Interviewer: The target is a protein tyrosine phosphatase from Verrucomicrobiota: MEPLHLLFICSKNQWRSTTAEKIYREHPQIKTRSAGTSAKARHTVSTADIQWADLILVMERKHIQRLRASFPAAVKFKDLRVLEIEDRYRFMDPQLVIEIQSAVDPILTEALSNRTDFLEG

The starting minibinder is: LIREIIKIIIRHGRNLLEFLRRMRERMEEIRRQIRELRRRGGPGAEERIRKLERRLERKGRLIRAMIPQVIPYLPLAIILQIISHIRAALA

The two are predicted to dock like this:
Amino acid sequence: MEPLHLLFICSKNQWRSTTAEKIYREHPQIKTRSAGTSAKARHTVSTADIQWADLILVMERKHIQRLRASFPAAVKFKDLRVLEIEDRYRFMDPQLVIEIQSAVDPILTEALSNRTDFLEG
Amino acid sequence: LIREIIKIIIRHGRNLLEFLRRMRERMEEIRRQIRELRRRGGPGAEERIRKLERRLERKGRLIRAMIPQVIPYLPLAIILQIISHIRAALA
């Protein structure tokens, strides 16, 4: 069964999106990437990342706005969701982990159920 | 400090309620498809209906599993939303 591809986005790709990628990296039904919207990010988001993703999870609404401005064709039909996680944590902060899991787990449960429907035909 | 804890609780409850809302909308769409197939009939309709019914059962199990996680947050989230509406109405 082909895994669901999740792409996590923040500005710099240092703390929030890398934490999310690490939390879900070992999940057997998904594959994860992370990227940033800033030219100065650890890994600046590319068209290839967007095309690879089945579901794009951004930390704040401004990140969706930046993706639509920079990649209008690539994101046009993509499933984009906002997690509403503020930039106030460092990598793997326990509170950040709790907030990420709280926002992502319900979305992932829904997405995996719908993927099962799709693959079934 | 207390305000930040309340914000986290509200956000967690909203995420779970959004899951329930989206799953219920998806299930209602499936139910509409079943009703149309039963009304129209035709070759393969019964097999298609059985596939759709299995999808409903799977999503129902997911909702039932999620409900215990939602229940502790519902009273607080609902109360805060009600208070917000009252404050807006009285302002």
């Amino acid at each position: 069964m082909e895994p669901l591809h999740l792409l996590f986005i923040c500005s710099k790709n240092q703390w929030r999106s890398t934490t999310a990628e690490k939390i879900y990296r070992e999940h057997p039904q998904i594959k994860t990437r992370s990227a940033g919207t800033s030219a100065k990010a650890r890994h600046t988001v590319s068209t290839a990342d967007i095309q690879w993703a089945d579901l794009i999870l951004v930390m704040e609404r401004k990140h969706i706005q930046r993706l639509r401005a920079s990649f209008p064709a690539a994101v046009k039909f993509k499933d984009l969701r906002v997690l509403e996680i503020e930039d106030r944590y460092r990598f793997m902060d326990p509170q950040l982990v709790i907030e990420i899991q709280s926002a992502v787990d319900p979305i992932l449960t829904e997405a995996l159920s719908n993927r099962t429907d799709f693959l079934e035909g | 400090l207390i305000r930040e804890i309340i914000k986290i609780i509200i956000r967690h409850g909203r995420n779970l309620l959004e899951f329930l809302r989206r799953m219920r909308e998806r299930m209602e769409e499936i139910r509409r498809q079943i009703r149309e197939l039963r009304r129209r009939g035709g070759p393969g309709a019964e097999e298609r209906i059985r596939k759709l019914e299995r999808r409903l059962e799977r999503k129902g199990r997911l909702i039932r599993a999620m409900i215990p996680q939602v229940i502790p947050y519902l009273p607080l989230a609902i109360i805060l939303q009600i208070i917000s509406h009252i404050r807006a109405a009285l302002a």

Designer: All structures and binding effects here are model predictions, not experimental findings.

Interviewer: The first step is P72K. Relative to the starting design, would it be expected to raise or lower binding?

Designer: Lower it, most likely, and by a lot. Binder P72, in helix 2, has no stable contact with the target, yet the lysine variant cannot be placed reliably. The contacts don't explain this loss.

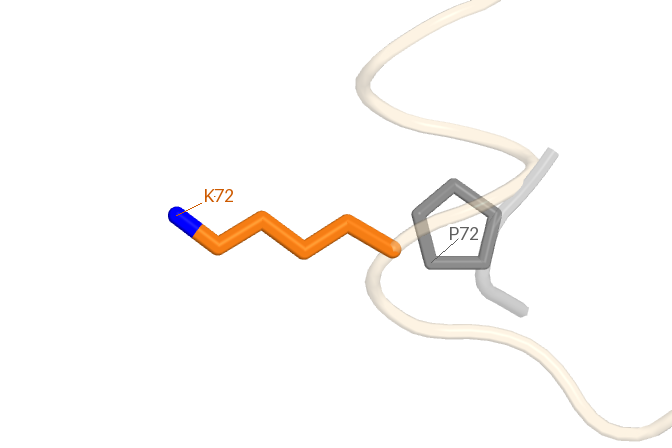
Close-up of P72K, with the old side chain gray and the new one orange; target residues, otherwise blue, are too distant to be drawn. Here and below, any dashes link polar atoms that lie close in one sampled model; only those that persist from model to model count as bonds in the text.

Interviewer: Is R22H a stronger or weaker binder than the working design, which is still the starting sequence?

Designer: A much weaker one, by prediction. Binder R22, in helix 1, rests against target E110 and forms a salt bridge with it, despite the like charge of target R81 nearby. Histidine gives no dependable complex, perhaps because it is shorter and mostly neutral.

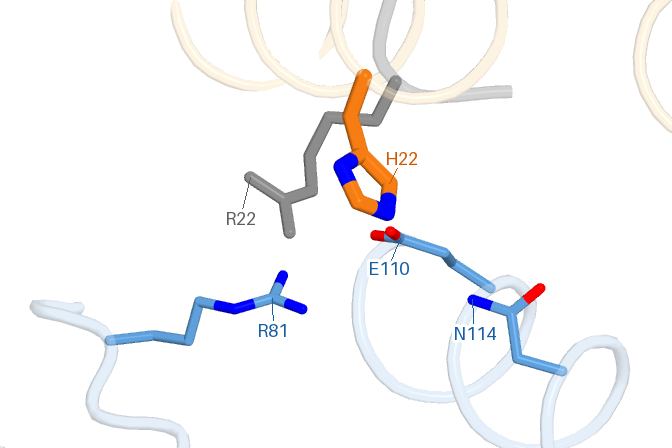
R22H with target residues R81, E110 and N114.

Interviewer: True or false: with R11H/R22Q, the binder no longer binds as well as the working design.

Designer: True, it is predicted to bind far less well. These helix 1 arginines pair with target E99 and E110, respectively, and without them the binding mode is uncertain. Losing positive charge opposite the glutamates may be the cause, but neither substitution is isolated.

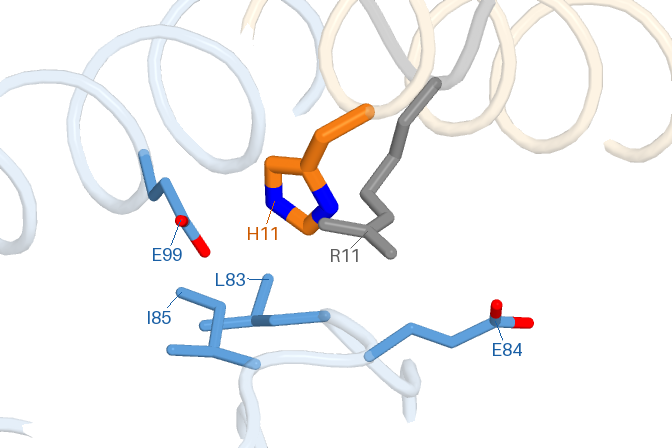
R11H with target residues L83, E84, I85 and E99.

Interviewer: Say whether R26F/L62A raises binding.

Designer: It doesn't; it sharply lowers predicted binding. Binder R26 in helix 1 forms a salt bridge with target D117, while L62 in helix 2 leans on target T109. No convincing complex emerges for the variant. Phenylalanine removes the charge and alanine shortens the nonpolar side chain, so either could be responsible.

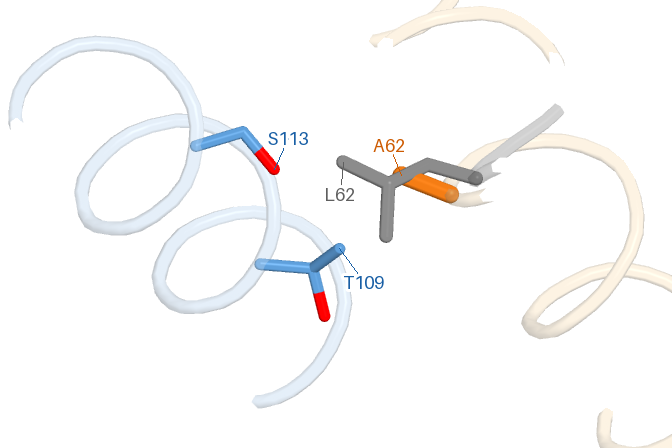
L62A with target residues T109 and S113.

Interviewer: Would R22K/R55N be expected to raise or lower binding?

Designer: Lower it, most likely, and steeply. Binder R55, in helix 2, lies against target D117 and hydrogen-bonds to its backbone, which asparagine may be too short to reach. Lysine keeps the charge at 22 but lacks arginine's broad, flat tip. The variant has no trustworthy placement, and the two effects can't be separated.

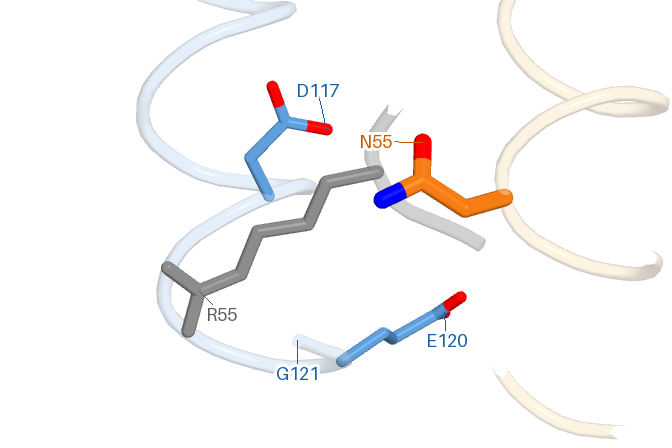
R55N with target residues D117, E120 and G121.

Interviewer: Which better describes I8Y/R22F: stronger than the working design, or weaker?

Designer: Far weaker, as modelled. Binder I8 in helix 1 only grazes target Q95, whereas R22 pairs with target E110. Phenylalanine cannot make that salt bridge, though the bulkier tyrosine could also matter. Where the rings would sit is unresolved.

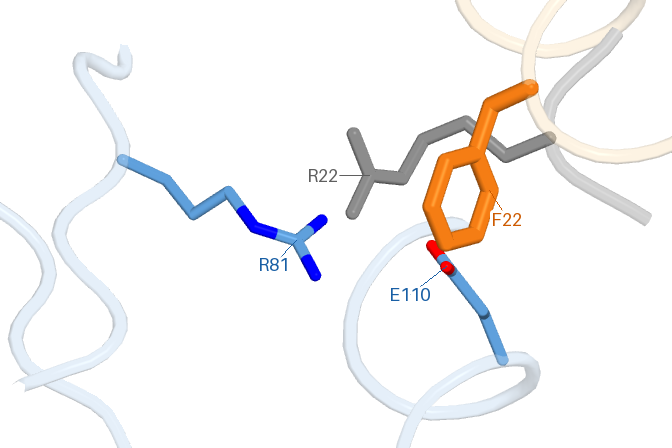
R22F with target residues R81 and E110.

Interviewer: True or false: R22L leaves the binder less able to bind than the working design.

Designer: True, with a large predicted loss. Leucine removes the like charge beside target R81, but also the salt bridge to E110, and no clear binding mode remains. Together with histidine, it suggests that arginine's reach and charge outweigh any repulsion.

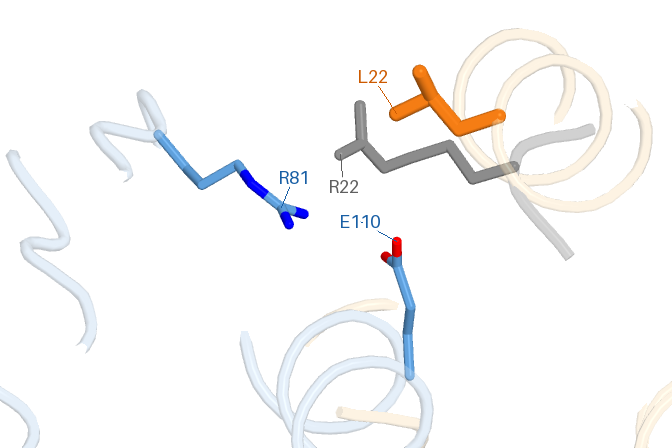
R22L with target residues R81 and E110.

Interviewer: Does H12Y raise binding?

Designer: It doesn't; predicted binding is about flat. Binder H12, in helix 1, touches target S102 and hydrogen-bonds to it. Tyrosine keeps the packing without the hydrogen bond, so a ring against that serine may be enough. The working design keeps histidine.

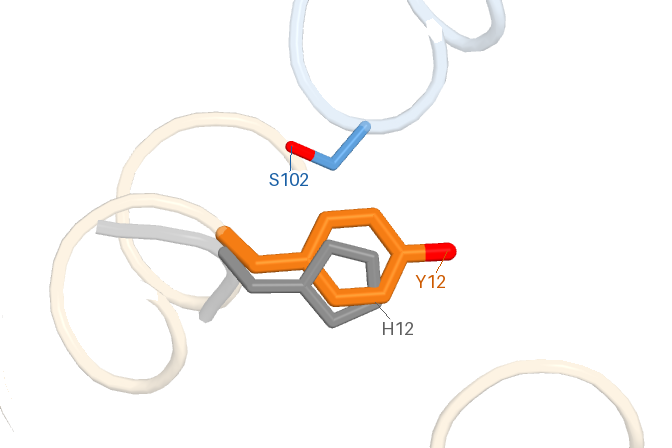
H12Y with target residue S102.

Interviewer: Relative to the working design, should V70S raise or lower binding?

Designer: Raise it, most likely. Neither valine nor serine at this helix 2 position keeps in contact with the target, so the effect appears indirect. Elsewhere, binder R14 gains a salt bridge with target E84 and binder N15 settles against target A103, while R22 loses its salt bridge to target E110. Why serine brings these shifts is unclear. V70S joins the working design.

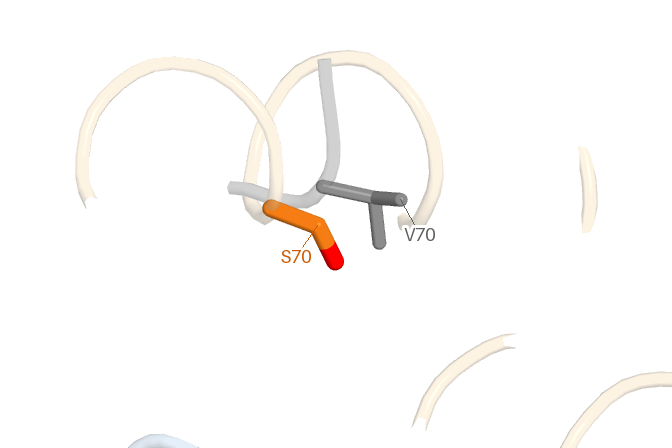
V70S, with no target residue near enough to be drawn.

Interviewer: Is R22Y/M66Y stronger or weaker than this new working design?

Designer: Much weaker, in the prediction. Binder R22 now lies against target R81 and E110, and M66 in helix 2 fits against target P106 and T109. The variant finds no reliable fit. Rigid rings may suit these sites less than flexible chains do, but the blame can't be assigned to either one.

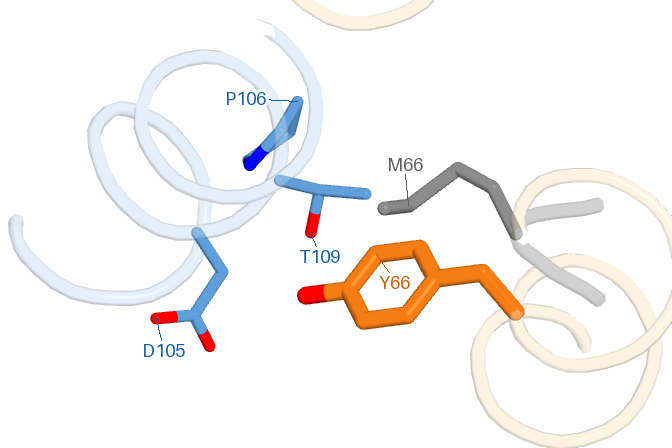
M66Y with target residues D105, P106 and T109.

Interviewer: True or false: with R14F/F19N, binding falls short of the working design's.

Designer: True, it is expected to fall far short. In helix 1, R14 pairs with target E84, and F19 covers target P106, T109 and E110. The substitutions remove both a charge and a broad nonpolar contact surface, and either loss might explain why the complex becomes uncertain.

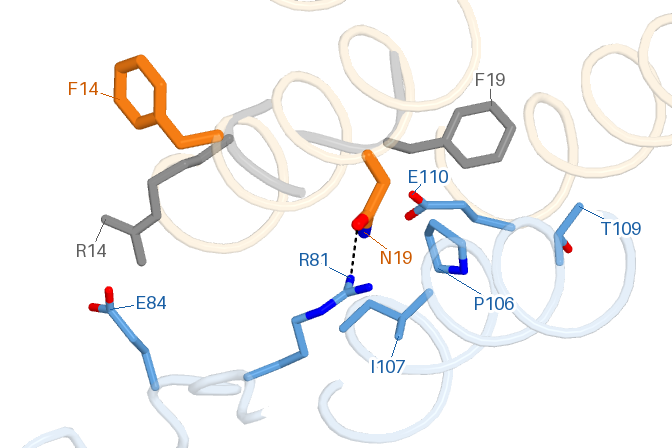
R14F/F19N with target residues including E84, P106, T109 and E110.

Interviewer: Say whether Y73R/A89R raises binding.

Designer: It does, by prediction. Both sit in helix 2. Y73 only brushes target D105, whereas arginine forms a salt bridge with it and lies along Q101 and S102. Binder N15 also gains packing with target S102, L76 with target I98, and R55 adds a salt bridge to target D117. Position 89 has no lasting contact before or after, which makes Y73R the likelier contributor, though it isn't isolated. Both are carried forward.

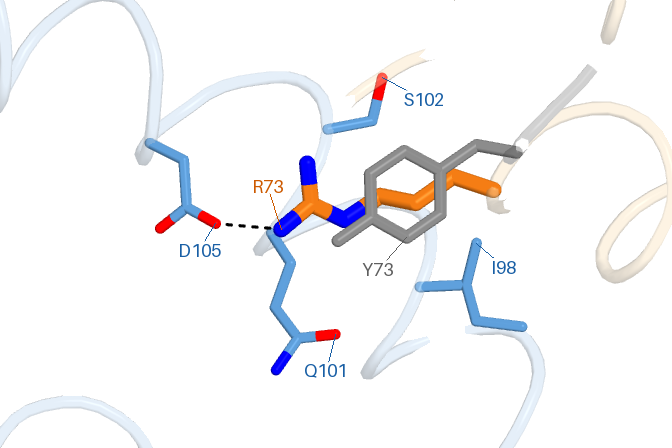
Y73R with target residues I98, Q101, S102 and D105.

Interviewer: On this updated working design, would R22H be expected to raise or lower binding?

Designer: Lower it, most likely, and again severely. Binder R22 now touches target R81 and E110 without a salt bridge, yet histidine still leaves no credible complex. That suggests the salt bridge is not the whole story, and that arginine's length, packing or general attraction to an acidic surface matters too.

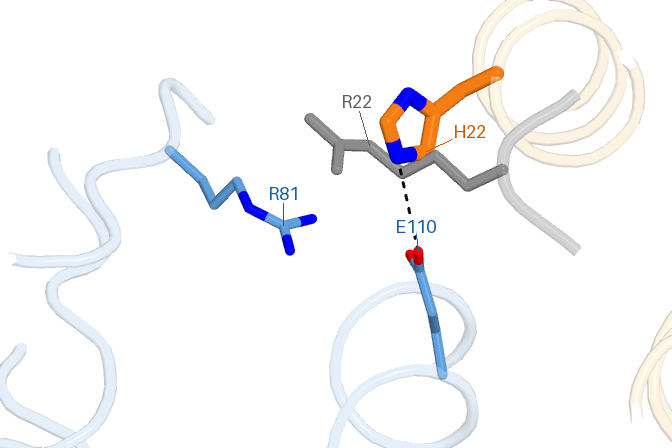
R22H with target residues R81 and E110.

Interviewer: Which describes I8H/N15Q: a stronger binder or a weaker one?

Designer: A far weaker one, as computed. In helix 1, N15 nestles against target S102 and A103, hydrogen-bonding to the serine's side chain and backbone. The longer glutamine still touches A103 but bonds to the backbone of target L83 instead. H8 presses on target E99, which isoleucine only skims, and binder R11 gains a hydrogen bond to the backbone of target E84. Meanwhile, binder R73, L76 and L80 lose their packing with target S102, I98 and P94, respectively. The pair may shift the binder at the expense of helix 2.

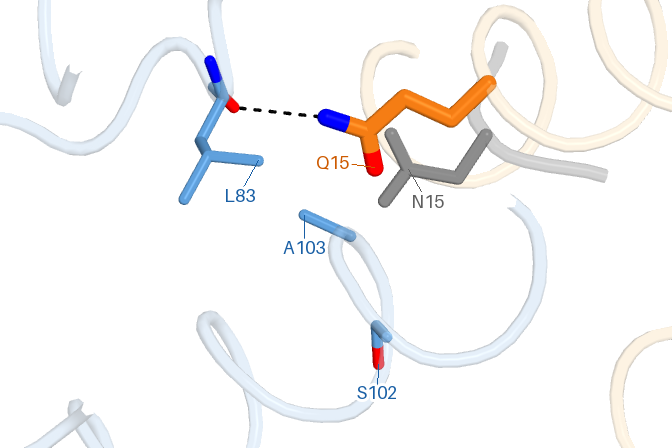
N15Q with target residues L83, S102 and A103.

Interviewer: True or false: R58A/K59Y no longer binds as well as the working design.

Designer: True, modelled binding drops greatly. In helix 2, R58 forms salt bridges with target D117 and E120, while K59 pairs with D117 and hydrogen-bonds to target S113 and N114. The variant can't be positioned with confidence, plausibly because it withdraws positive charge from this acidic patch.

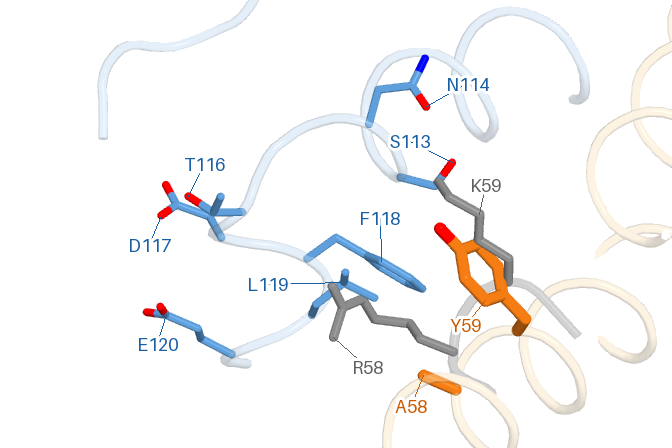
R58A/K59Y with target residues including S113, N114, D117 and E120.

Interviewer: Does H12P/K51G raise binding?

Designer: It doesn't; it lowers predicted binding substantially. Binder H12 bonds to target S102, while K51 in helix 2 hardly reaches target E120. The variant has no well-defined placement. Since tyrosine is tolerated at 12, the lost hydrogen bond seems an insufficient reason. Proline and glycine both tend to destabilize helices, which may matter more.

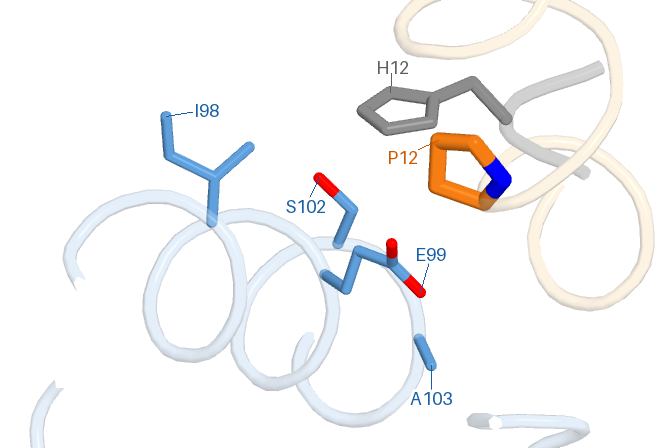
H12P with target residues I98, E99, S102 and A103.

Interviewer: Would P75I be expected to raise or lower binding relative to the working design?

Designer: Raise it, most likely. Neither residue at this helix 2 position engages the target consistently, so contacts don't account for the gain. Replacing proline restores a backbone hydrogen-bond donor and might steady the helix locally, though P72K shows that removing a proline is no general remedy. P75I is kept.

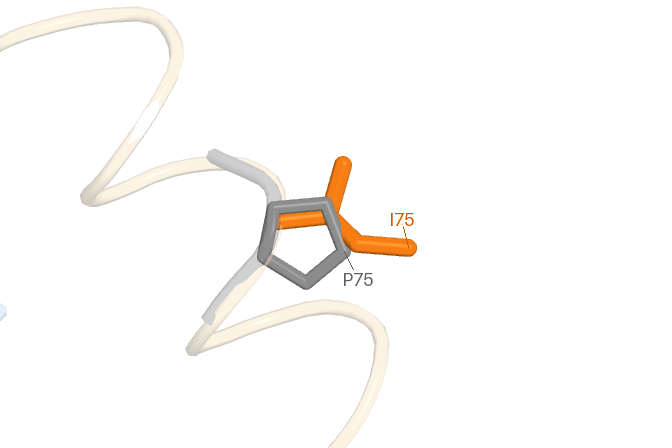
P75I, with no target residue close enough to be drawn.

Interviewer: Is R55K a stronger or weaker binder than that working design?

Designer: Neither; it is predicted to bind about equally. Like arginine, lysine at this helix 2 position rests on target D117 and hydrogen-bonds to its backbone. It also bonds to the backbone of target G121, with no evident benefit. Either long, positive side chain seems to serve, and R55 stays.

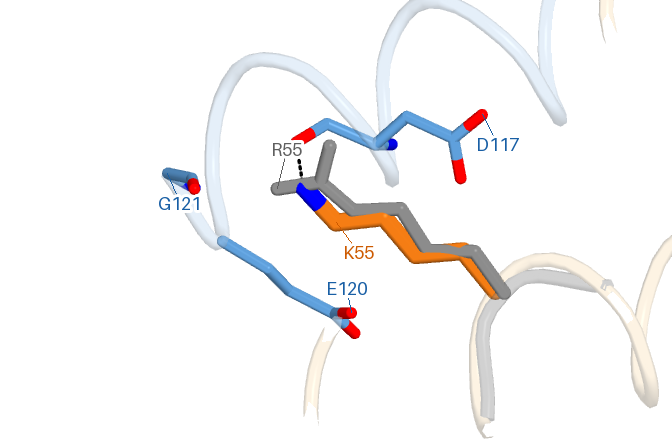
R55K with target residues D117, E120 and G121.

Interviewer: Which design comes out best overall?

Designer: The one carrying V70S/Y73R/P75I/A89R, which is predicted to bind far better than the start: LIREIIKIIIRHGRNLLEFLRRMRERMEEIRRQIRELRRRGGPGAEERIRKLERRLERKGRLIRAMIPQSIPRLILAIILQIISHIRARLA

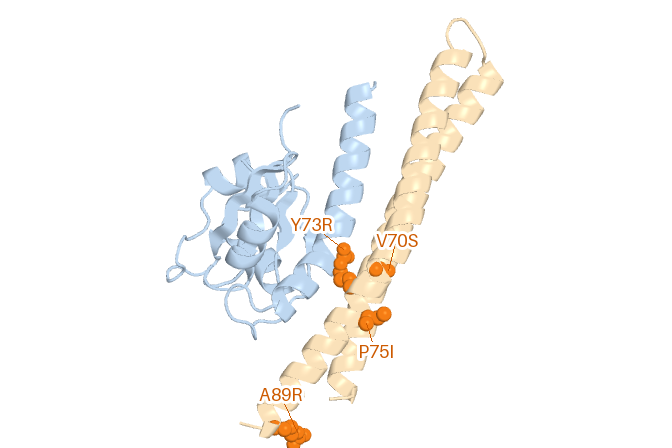
The whole final complex, with the target pale blue, the binder pale orange and the side chains that differ from the start as orange spheres.

Interviewer: What does this target want from a binder?

Designer: The predictions favor long, positive side chains facing its acidic residues: binder R11 at target E99, R14 at E84, R73 at D105, and R26, R58 and K59 around D117, with R58 also reaching E120. Position 55 accepts arginine or lysine. Binder E4 supplies the opposite pairing, with target R88.

They also favor nonpolar packing, with binder F19, M23, L62 and M66 over the target's P106, T109 and E110 patch, and binder L76 and L80 at target I98 and P94. Near target S102, the favored design has a ring at 12 and a short amide at 15, while binder Q81 hydrogen-bonds to target R88 and Q95. Many of these positions change only in pairs or not at all, so their individual needs are inferred.

The predictions argue most clearly against replacing R22, where histidine and leucine each cause a large loss alone. They also disfavor the paired substitutions that strip positive charge, shrink packing residues or put proline and glycine into the helices. Positions without direct contact deserve attention too, since serine at 70 and isoleucine at 75 improve predicted binding, while lysine at 72 greatly weakens it.